# Substitutions in a minibinder against a Clostridium Mor-domain protein

A tyrosine in a loop of the target, a Mor transcription activator domain-containing protein from Clostridium, meets two helices of an 84-residue minibinder at once. All the structures and outcomes described here come from computational prediction of that interface, not from measurement.

Target sequence: MSYIKATEVLPKEVLDLIQEYVEGKYIYIPKKECNRKPWGETTKSKKETYNRNLQIYKKYKEGISIKDLSEMYYLSPKSIQRIILKIKREI

Starting binder: SPDDEDDAKFIIKNFERLRRQTSDPKLKKLFDLLVKFTRKLILRIRAVAADKRPSAAAKRYIFVTNRVLQTVAGALKDVVRRQQ

The predicted pose of the binder on its target:
């Protein structure tokens, strides 16, 4: 499988500055080569999102705050709250 | 995702916080550029949200770009912590 390089979305000036500070040269996002559909609509993307959401809910039940979850996952507090409610309704 | 704009706004807040935590002028410039770029992404998110039939490419760009920015925020948070 190939990863999407940050070079595909970020301006060169931004990438050059990031690379001055971040070792490993490039930032990668996993990409499924075999899919012609948008990532947000594929079966794999749905599974990855669901698994992330289960992890968020598990941490919430263990007592980790919405603020801390927001910082851990780089999702807004609204998104975290919505995820928690959605998973709670499904169990 | 209906949360794309809120997530992008939250990413901006994270970049602004990290900018305040570092005294490194090049890193401050990088955060300013990332905020500016993410504001442009918000305009794109709003345009897609208003479109009755947005293209698959436009939706993919928003999804990928949000994920890249989340990864960048994490990597640069580590950089800022190591400076302290």
């Amino acid at each position: 499988m190939s990863y999407i390089k940050a070079t595909e979305v970020l301006p060169k000036e931004v990438l050059d500055l990031i690379q001055e500070y971040v070792e490993g040269k490039y930032i990668y996002i996993p990409k499924k080569e075999c899919n012609r559909k948008p990532w947000g609509e594929t079966t794999k993307s749905k599974k990855e999102t669901y698994n992330r959401n289960l992890q968020i809910y598990k941490k919430y039940k263990e007592g980790i705050s919405i603020k801390d979850l927001s910082e851990m996952y780089y999702l807004s507090p609204k998104s975290i709250q919505r995820i928690i409610l959605k998973i709670k309704r499904e169990i | 995702s209906p949360d794309d704009e809120d997530d992008a706004k939250f990413i901006i807040k994270n970049f602004e916080r990290l900018r305040r935590q570092t005294s490194d002028p090049k890193l401050k410039k990088l955060f300013d550029l990332l905020v500016k770029f993410t504001r442009k992404l918000i305009l794109r998110i709003r345009a897609v949200a208003a479109d009755k039939r947005p293209s698959a490419a436009a939706k993919r760009y928003i999804f990928v770009t949000n994920r890249v920015l989340q990864t960048v925020a994490g990597a640069l948070k580590d950089v800022v912590r190591r400076q302290q």

That tyrosine is target Tyr74, and the binder's Phe10 in helix 1 and Gln70 and Ala73 in helix 3 rest against it. Helices 2 and 3 also cover a hydrophobic stretch of the target from Val9 to Val22. Each trial modifies the parent sequence, the best design so far, and residues are the binder's unless assigned to the target.

## Trial 1: L30K and L34V

With L30K and L34V, predicted binding is much weaker, and both are discarded. In helix 2, Leu30 lies against target Val14, Leu17 and Ile18, and Leu34 against the same valine. The variant cannot be placed reliably, so its contacts are unknown. Burying a charge and shortening its neighbour probably spoils the hydrophobic fit.

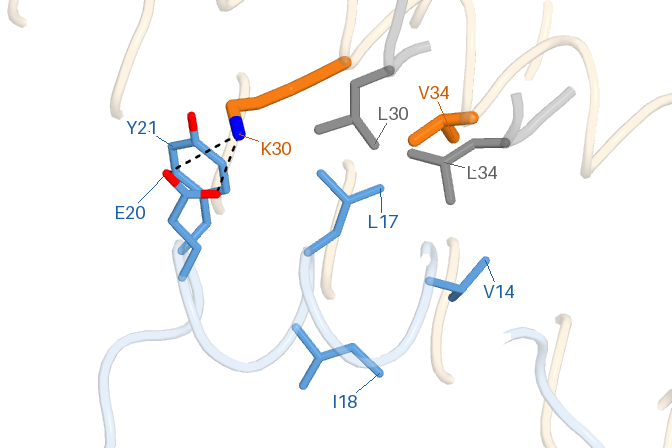
L30K and L34V, with old side chains gray, new ones orange, and target Val14, Leu17, Ile18, Glu20 and Tyr21 blue. The close-ups each come from a single predicted structure, whose polar contacts are dashed; the text follows the consensus of the predictions, so the two can differ.

## Trial 2: G74S and L76F

G74S and L76F leave predicted binding about the same. Both helix 3 positions gain contact, Ser74 with target Tyr74 and Phe76 with target Ile18, Tyr21 and Val22. The backbone of Leu27 loses its hydrogen bond to target Tyr21, however, which may offset the added packing. The parent sequence stands.

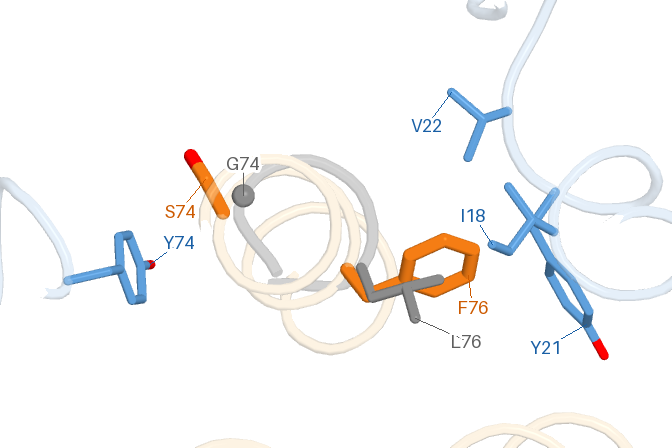
G74S and L76F beside target Ile18, Tyr21, Val22 and Tyr74.

## Trial 3: D3G and L18Y

Together, D3G and L18Y are predicted to strengthen binding, and both are kept. Glycine in the N-terminal loop gives up Asp3's salt bridge to target Arg82, while Tyr18 in helix 1 just reaches target Tyr74, where leucine has no steady contact. Elsewhere, Arg60 settles against target Trp39 and Lys77 against target Tyr74. These additions may outweigh the lost bridge, but neither substitution can be credited alone.

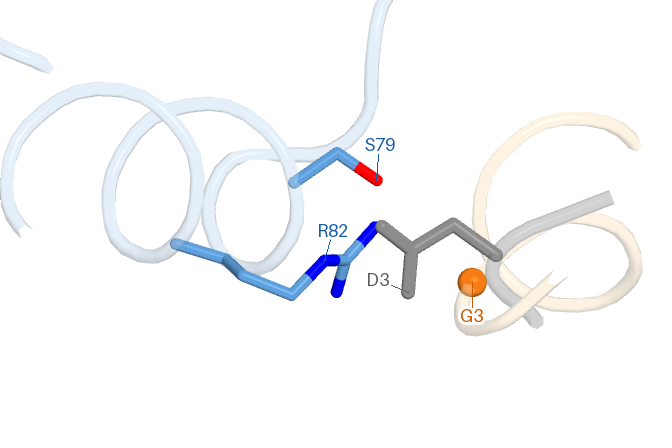
D3G beside target Ser79 and Arg82.

## Trial 4: N14S

The modelled interaction gets stronger with N14S, which joins the parent sequence. Asn14 in helix 1 only grazes target Tyr74, whereas serine sits against it, and Tyr18 now both packs and hydrogen-bonds there. The smaller side chain seems to let the two tyrosines meet. Phe10 also gains target Glu71, although the recent Arg60 and Lys77 contacts disappear.

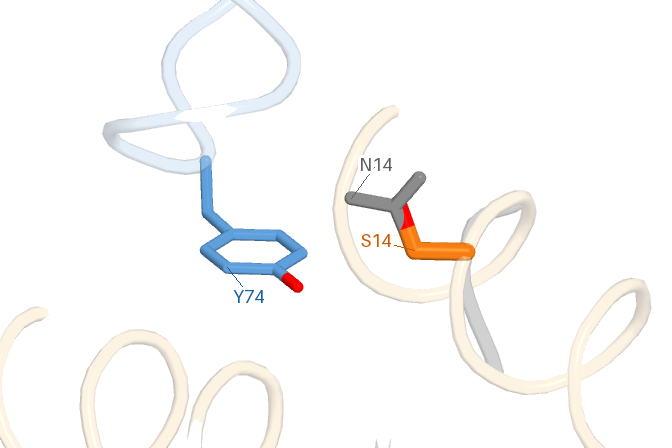
N14S beside target Tyr74.

## Trial 5: F10H, N66M and T71S

F10H, N66M and T71S are predicted to boost binding, and all three carry forward. His10 keeps most of the phenylalanine's packing and adds hydrogen bonds to the side chain and backbone of target Ser70. In helix 3, Ser71 trades threonine's contact with target Ile27 for a hydrogen bond to the backbone of target Tyr28. Met66 has no steady partner, while Phe63 picks up target Ser45. The new hydrogen bonds plausibly help, but the gain belongs to the trio.

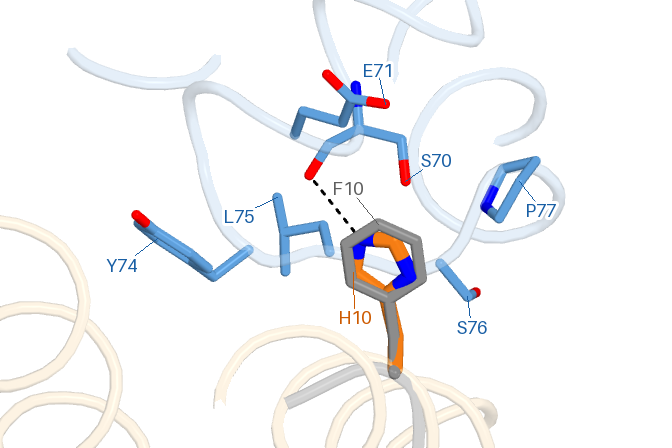
F10H among target Ser70, Glu71 and Tyr74 through Pro77.

## Trial 6: K26H

K26H makes no appreciable difference to predicted binding and is set aside. Lys26 in helix 2 forms a salt bridge with target Glu20 and leans on target Tyr21. Histidine offers only a hydrogen bond to the glutamate, which apparently serves as well.

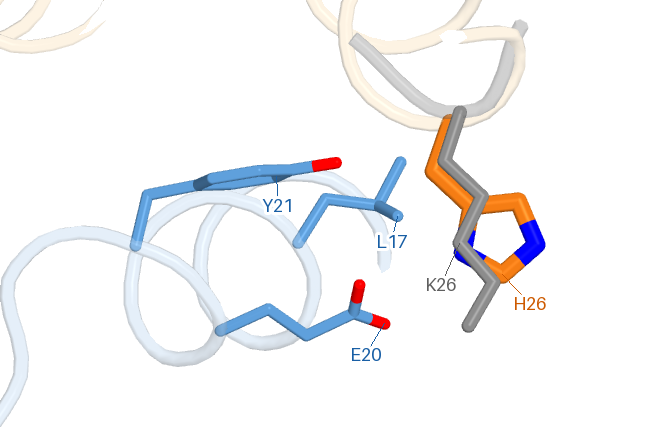
K26H near target Leu17, Glu20 and Tyr21.

## Trial 7: R60Y

Predicted binding holds steady with R60Y, so arginine stays. This helix 3 position exchanges a salt bridge with target Glu41 for packing against target Gly40, suggesting either an even trade or two minor contacts.

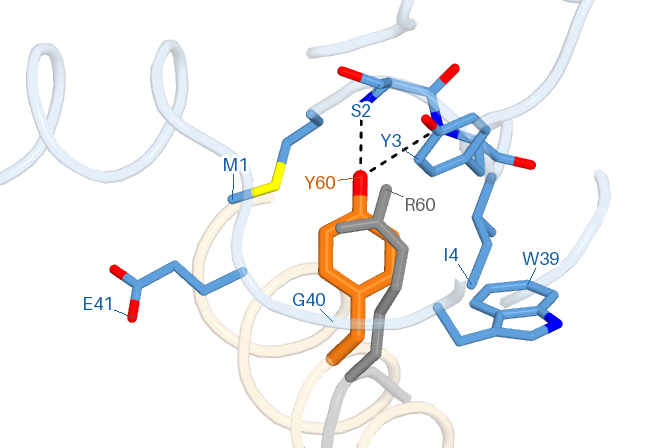
R60Y near target Trp39, Gly40 and Glu41.

## Trial 8: G74A

G74A leaves the modelled interaction essentially unchanged and is not adopted. Alanine, like glycine, merely brushes target Tyr74, so the methyl group finds little to do. Phe63 loses target Ser45 at no evident cost.

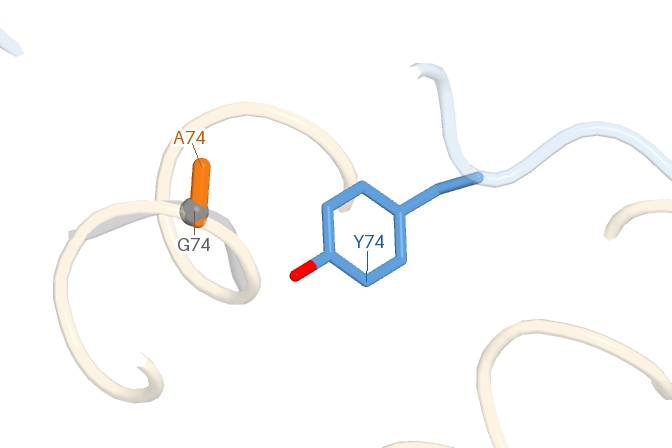
G74A beside target Tyr74.

## Trial 9: G3Y and Q70V

G3Y with Q70V is predicted to weaken binding, and neither is kept. Valine still touches target Tyr74 but cannot reproduce glutamine's hydrogen bond to its backbone. Tyr3 reaches target Leu75 and Asp6 pairs with target Lys78, yet Phe37, Phe63 and Arg67 lose target Val9, Ser45 and Thr49, respectively. The missing glutamine bond is a plausible cause, though not an isolated one.

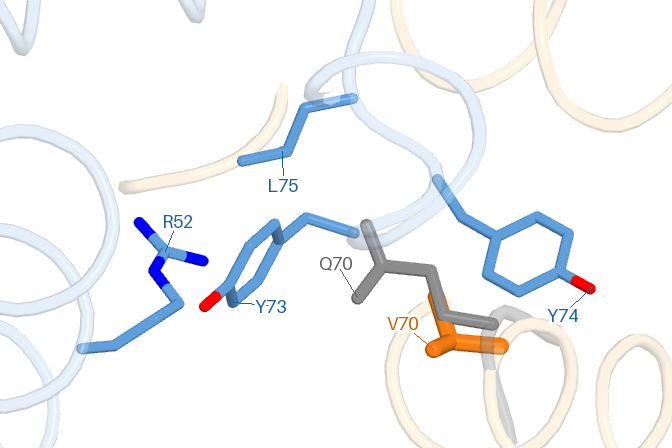
Q70V among target Arg52, Tyr73, Tyr74 and Leu75.

## Trial 10: A73L

The modelled interaction gets weaker with A73L, so alanine remains. Ala73 nestles against target Tyr74 and hydrogen-bonds to it through its own backbone. Leucine keeps the packing but loses the bond, and both Ser14 and Tyr18 let go of that tyrosine. The extra bulk probably pushes the ring away from helix 1.

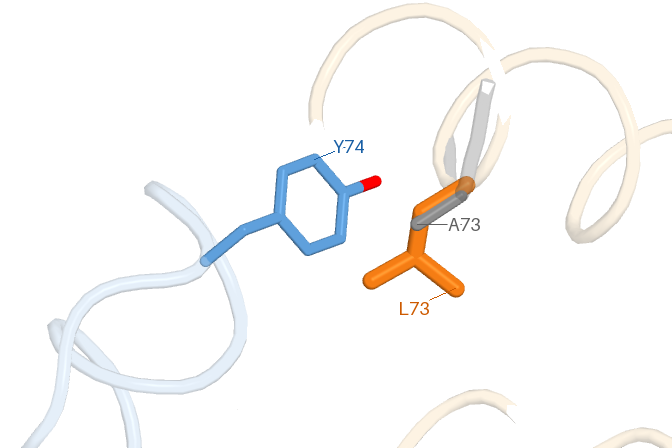
A73L beside target Tyr74.

## Trial 11: K77R

K77R is neutral for predicted binding and is not retained. Lys77 in helix 3 hardly reaches target Tyr74, while arginine hydrogen-bonds to it. The new bond may simply replace one with water.

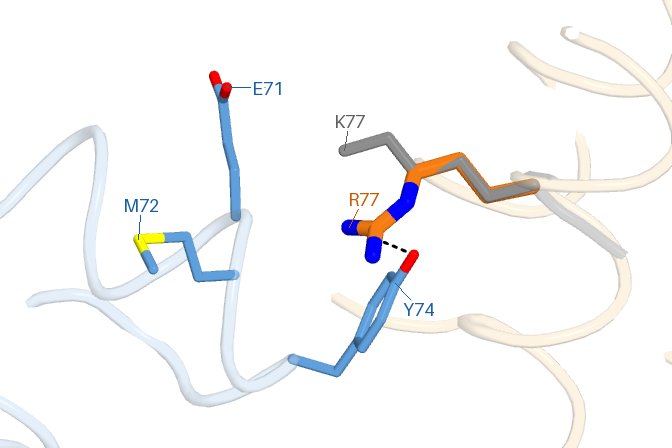
K77R near target Glu71, Met72 and Tyr74.

## Trial 12: Y61R

With Y61R, predicted binding is much as before, and the parent sequence stands. Tyr61 in helix 3 rests on target Val9, whereas arginine only skims target Glu8 and Val9, so this aromatic contact appears dispensable.

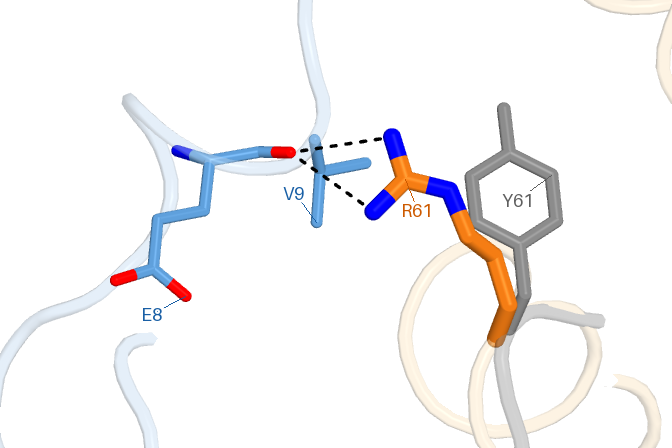
Y61R beside target Glu8 and Val9.

## Trial 13: G3N and Q70Y

G3N and Q70Y are predicted to diminish binding sharply, and both are dropped. Tyr70 spreads over target Tyr74 and Leu75 without glutamine's hydrogen bond, and Ser14 and Tyr18 lose their hold on target Tyr74. Asn3 hydrogen-bonds to target Ser79, and Asp6 and Arg67 gain salt bridges to target Lys78 and Glu48. Crowding by the new ring may outweigh all these additions.

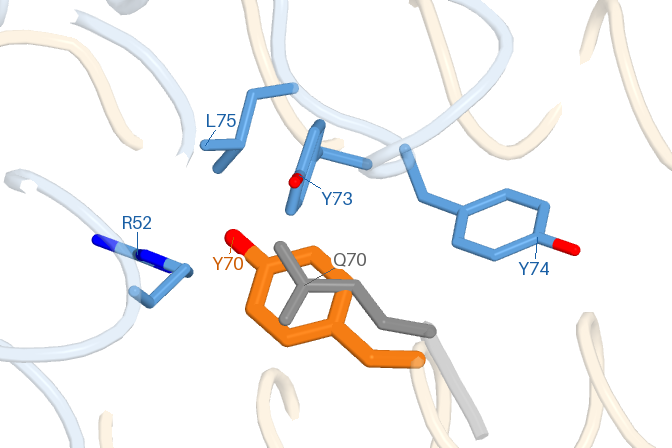
Q70Y among target Arg52, Tyr73, Tyr74 and Leu75.

## Trial 14: Y18L and G74P

Predicted binding is weaker with Y18L and G74P, and the pair is discarded. Restoring leucine removes Tyr18's packing and hydrogen bond with target Tyr74. Pro74 touches that residue, but Ala73 loses its backbone bond to it. Either the missing tyrosine or proline's distortion of helix 3 could be responsible.

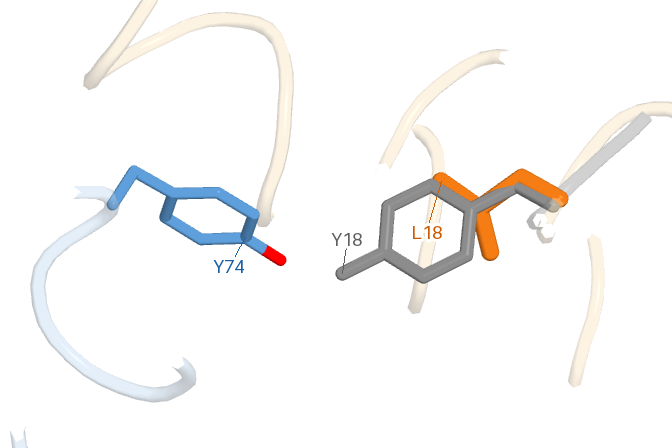
Y18L beside target Tyr74.

## Trial 15: R60L

R60L has no clear effect on the modelled interaction, so arginine again stays. Leucine loses the salt bridge to target Glu41 and finds no steady replacement, while Phe37 slips off target Val9. Taken with R60Y, this suggests the bridge contributes little.

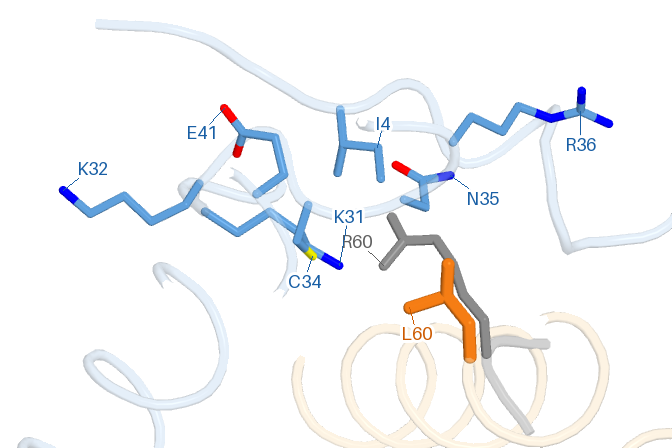
R60L near target Ile4, Arg36 and Glu41.

## Trial 16: S14A

S14A leaves predicted binding level, and serine is retained. Alanine fits against target Tyr74 as serine does, implying that small size matters more here than the hydroxyl.

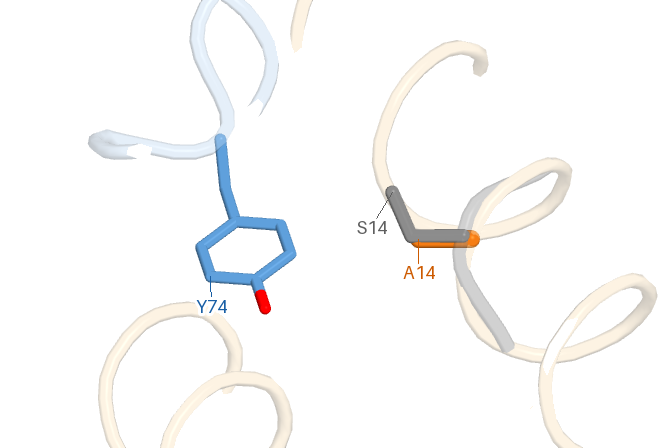
S14A beside target Tyr74.

## Trial 17: R82M

The modelled interaction is about as strong with R82M, which is not carried forward. Arg82, at the end of helix 3, lies near the like charge of target Lys25, while methionine makes no lasting contact. Any repulsion is presumably mild between such flexible side chains.

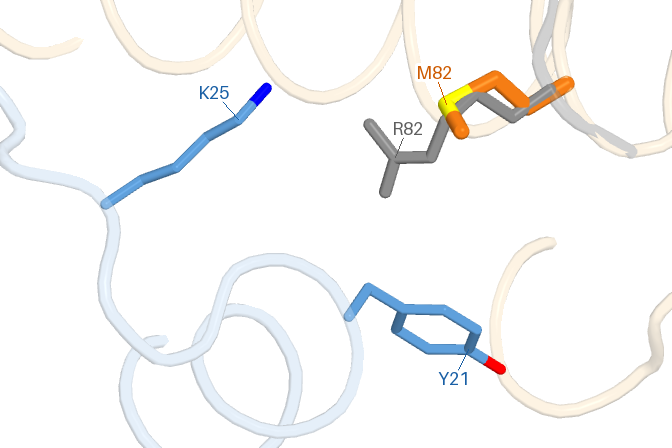
R82M near target Tyr21 and Lys25.

## Trial 18: S14V

S14V is predicted to diminish binding and is dropped. Valine still contacts target Tyr74, but Tyr18 loses its packing and hydrogen bond there, and Ala73 its backbone bond. Since serine and alanine fare better than asparagine or valine, there seems to be room for only a very small side chain.

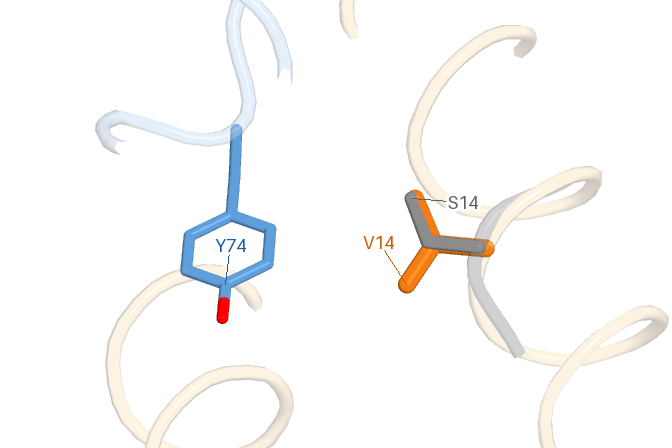
S14V beside target Tyr74.

## Trial 19: F37V and Q70Y

With F37V and Q70Y, the modelled interaction gets far weaker, and neither is kept. Phe37 in helix 2 covers target Val9, Leu10 and Pro11, but valine reaches only the proline. Tyr70 again lacks glutamine's hydrogen bond, and Ser14 and Tyr18 again part from target Tyr74. The repetition points to Q70Y, although it is never tested alone and the lost hydrophobic cover may contribute.

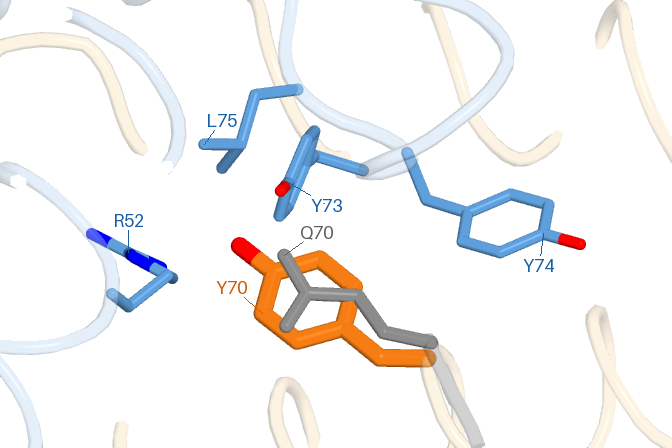
Q70Y beside target Arg52, Tyr73, Tyr74 and Leu75.

## The resulting design: D3G, F10H, N14S, L18Y, N66M and T71S

The best design is the parent sequence established in trial 5. Its predicted binding is far stronger than the starting binder's, and its interface is modelled with confidence.

Final binder: SPGDEDDAKHIIKSFERYRRQTSDPKLKKLFDLLVKFTRKLILRIRAVAADKRPSAAAKRYIFVTMRVLQSVAGALKDVVRRQQ

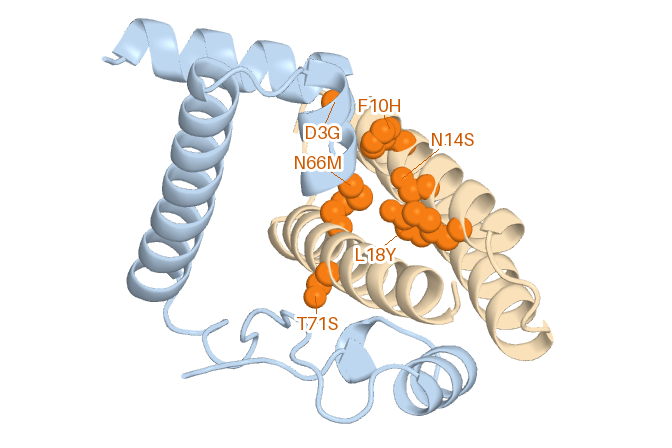
The final complex, with the target pale blue, the binder pale orange and side chains that differ from the start as orange spheres.

## What this target wants from a binder

The predictions favor a snug enclosure around target Tyr74, with serine or alanine at position 14, alanine at 73, and hydrogen bonds from Tyr18 and Gln70. Larger residues at 14 or 73 are best avoided, and every variant replacing Gln70 is predicted to bind more weakly, though each carries a second substitution. Nearby, Asp7 and His10 supply polar partners for target Ser76, Ser79 and Ser70, and Ser71 bonds to the backbone of target Tyr28, but their individual worth is untested.

The target's hydrophobic stretch appears to want large nonpolar side chains such as Leu30, Leu34 and Phe37, since the paired substitutions that charge or shrink them are predicted to weaken binding greatly. Positions 26, 60, 61, 77 and 82 tolerate the changes tried, without benefit. Overall, the models favor keeping that stretch covered and target Tyr74 enclosed without crowding over adding contacts elsewhere.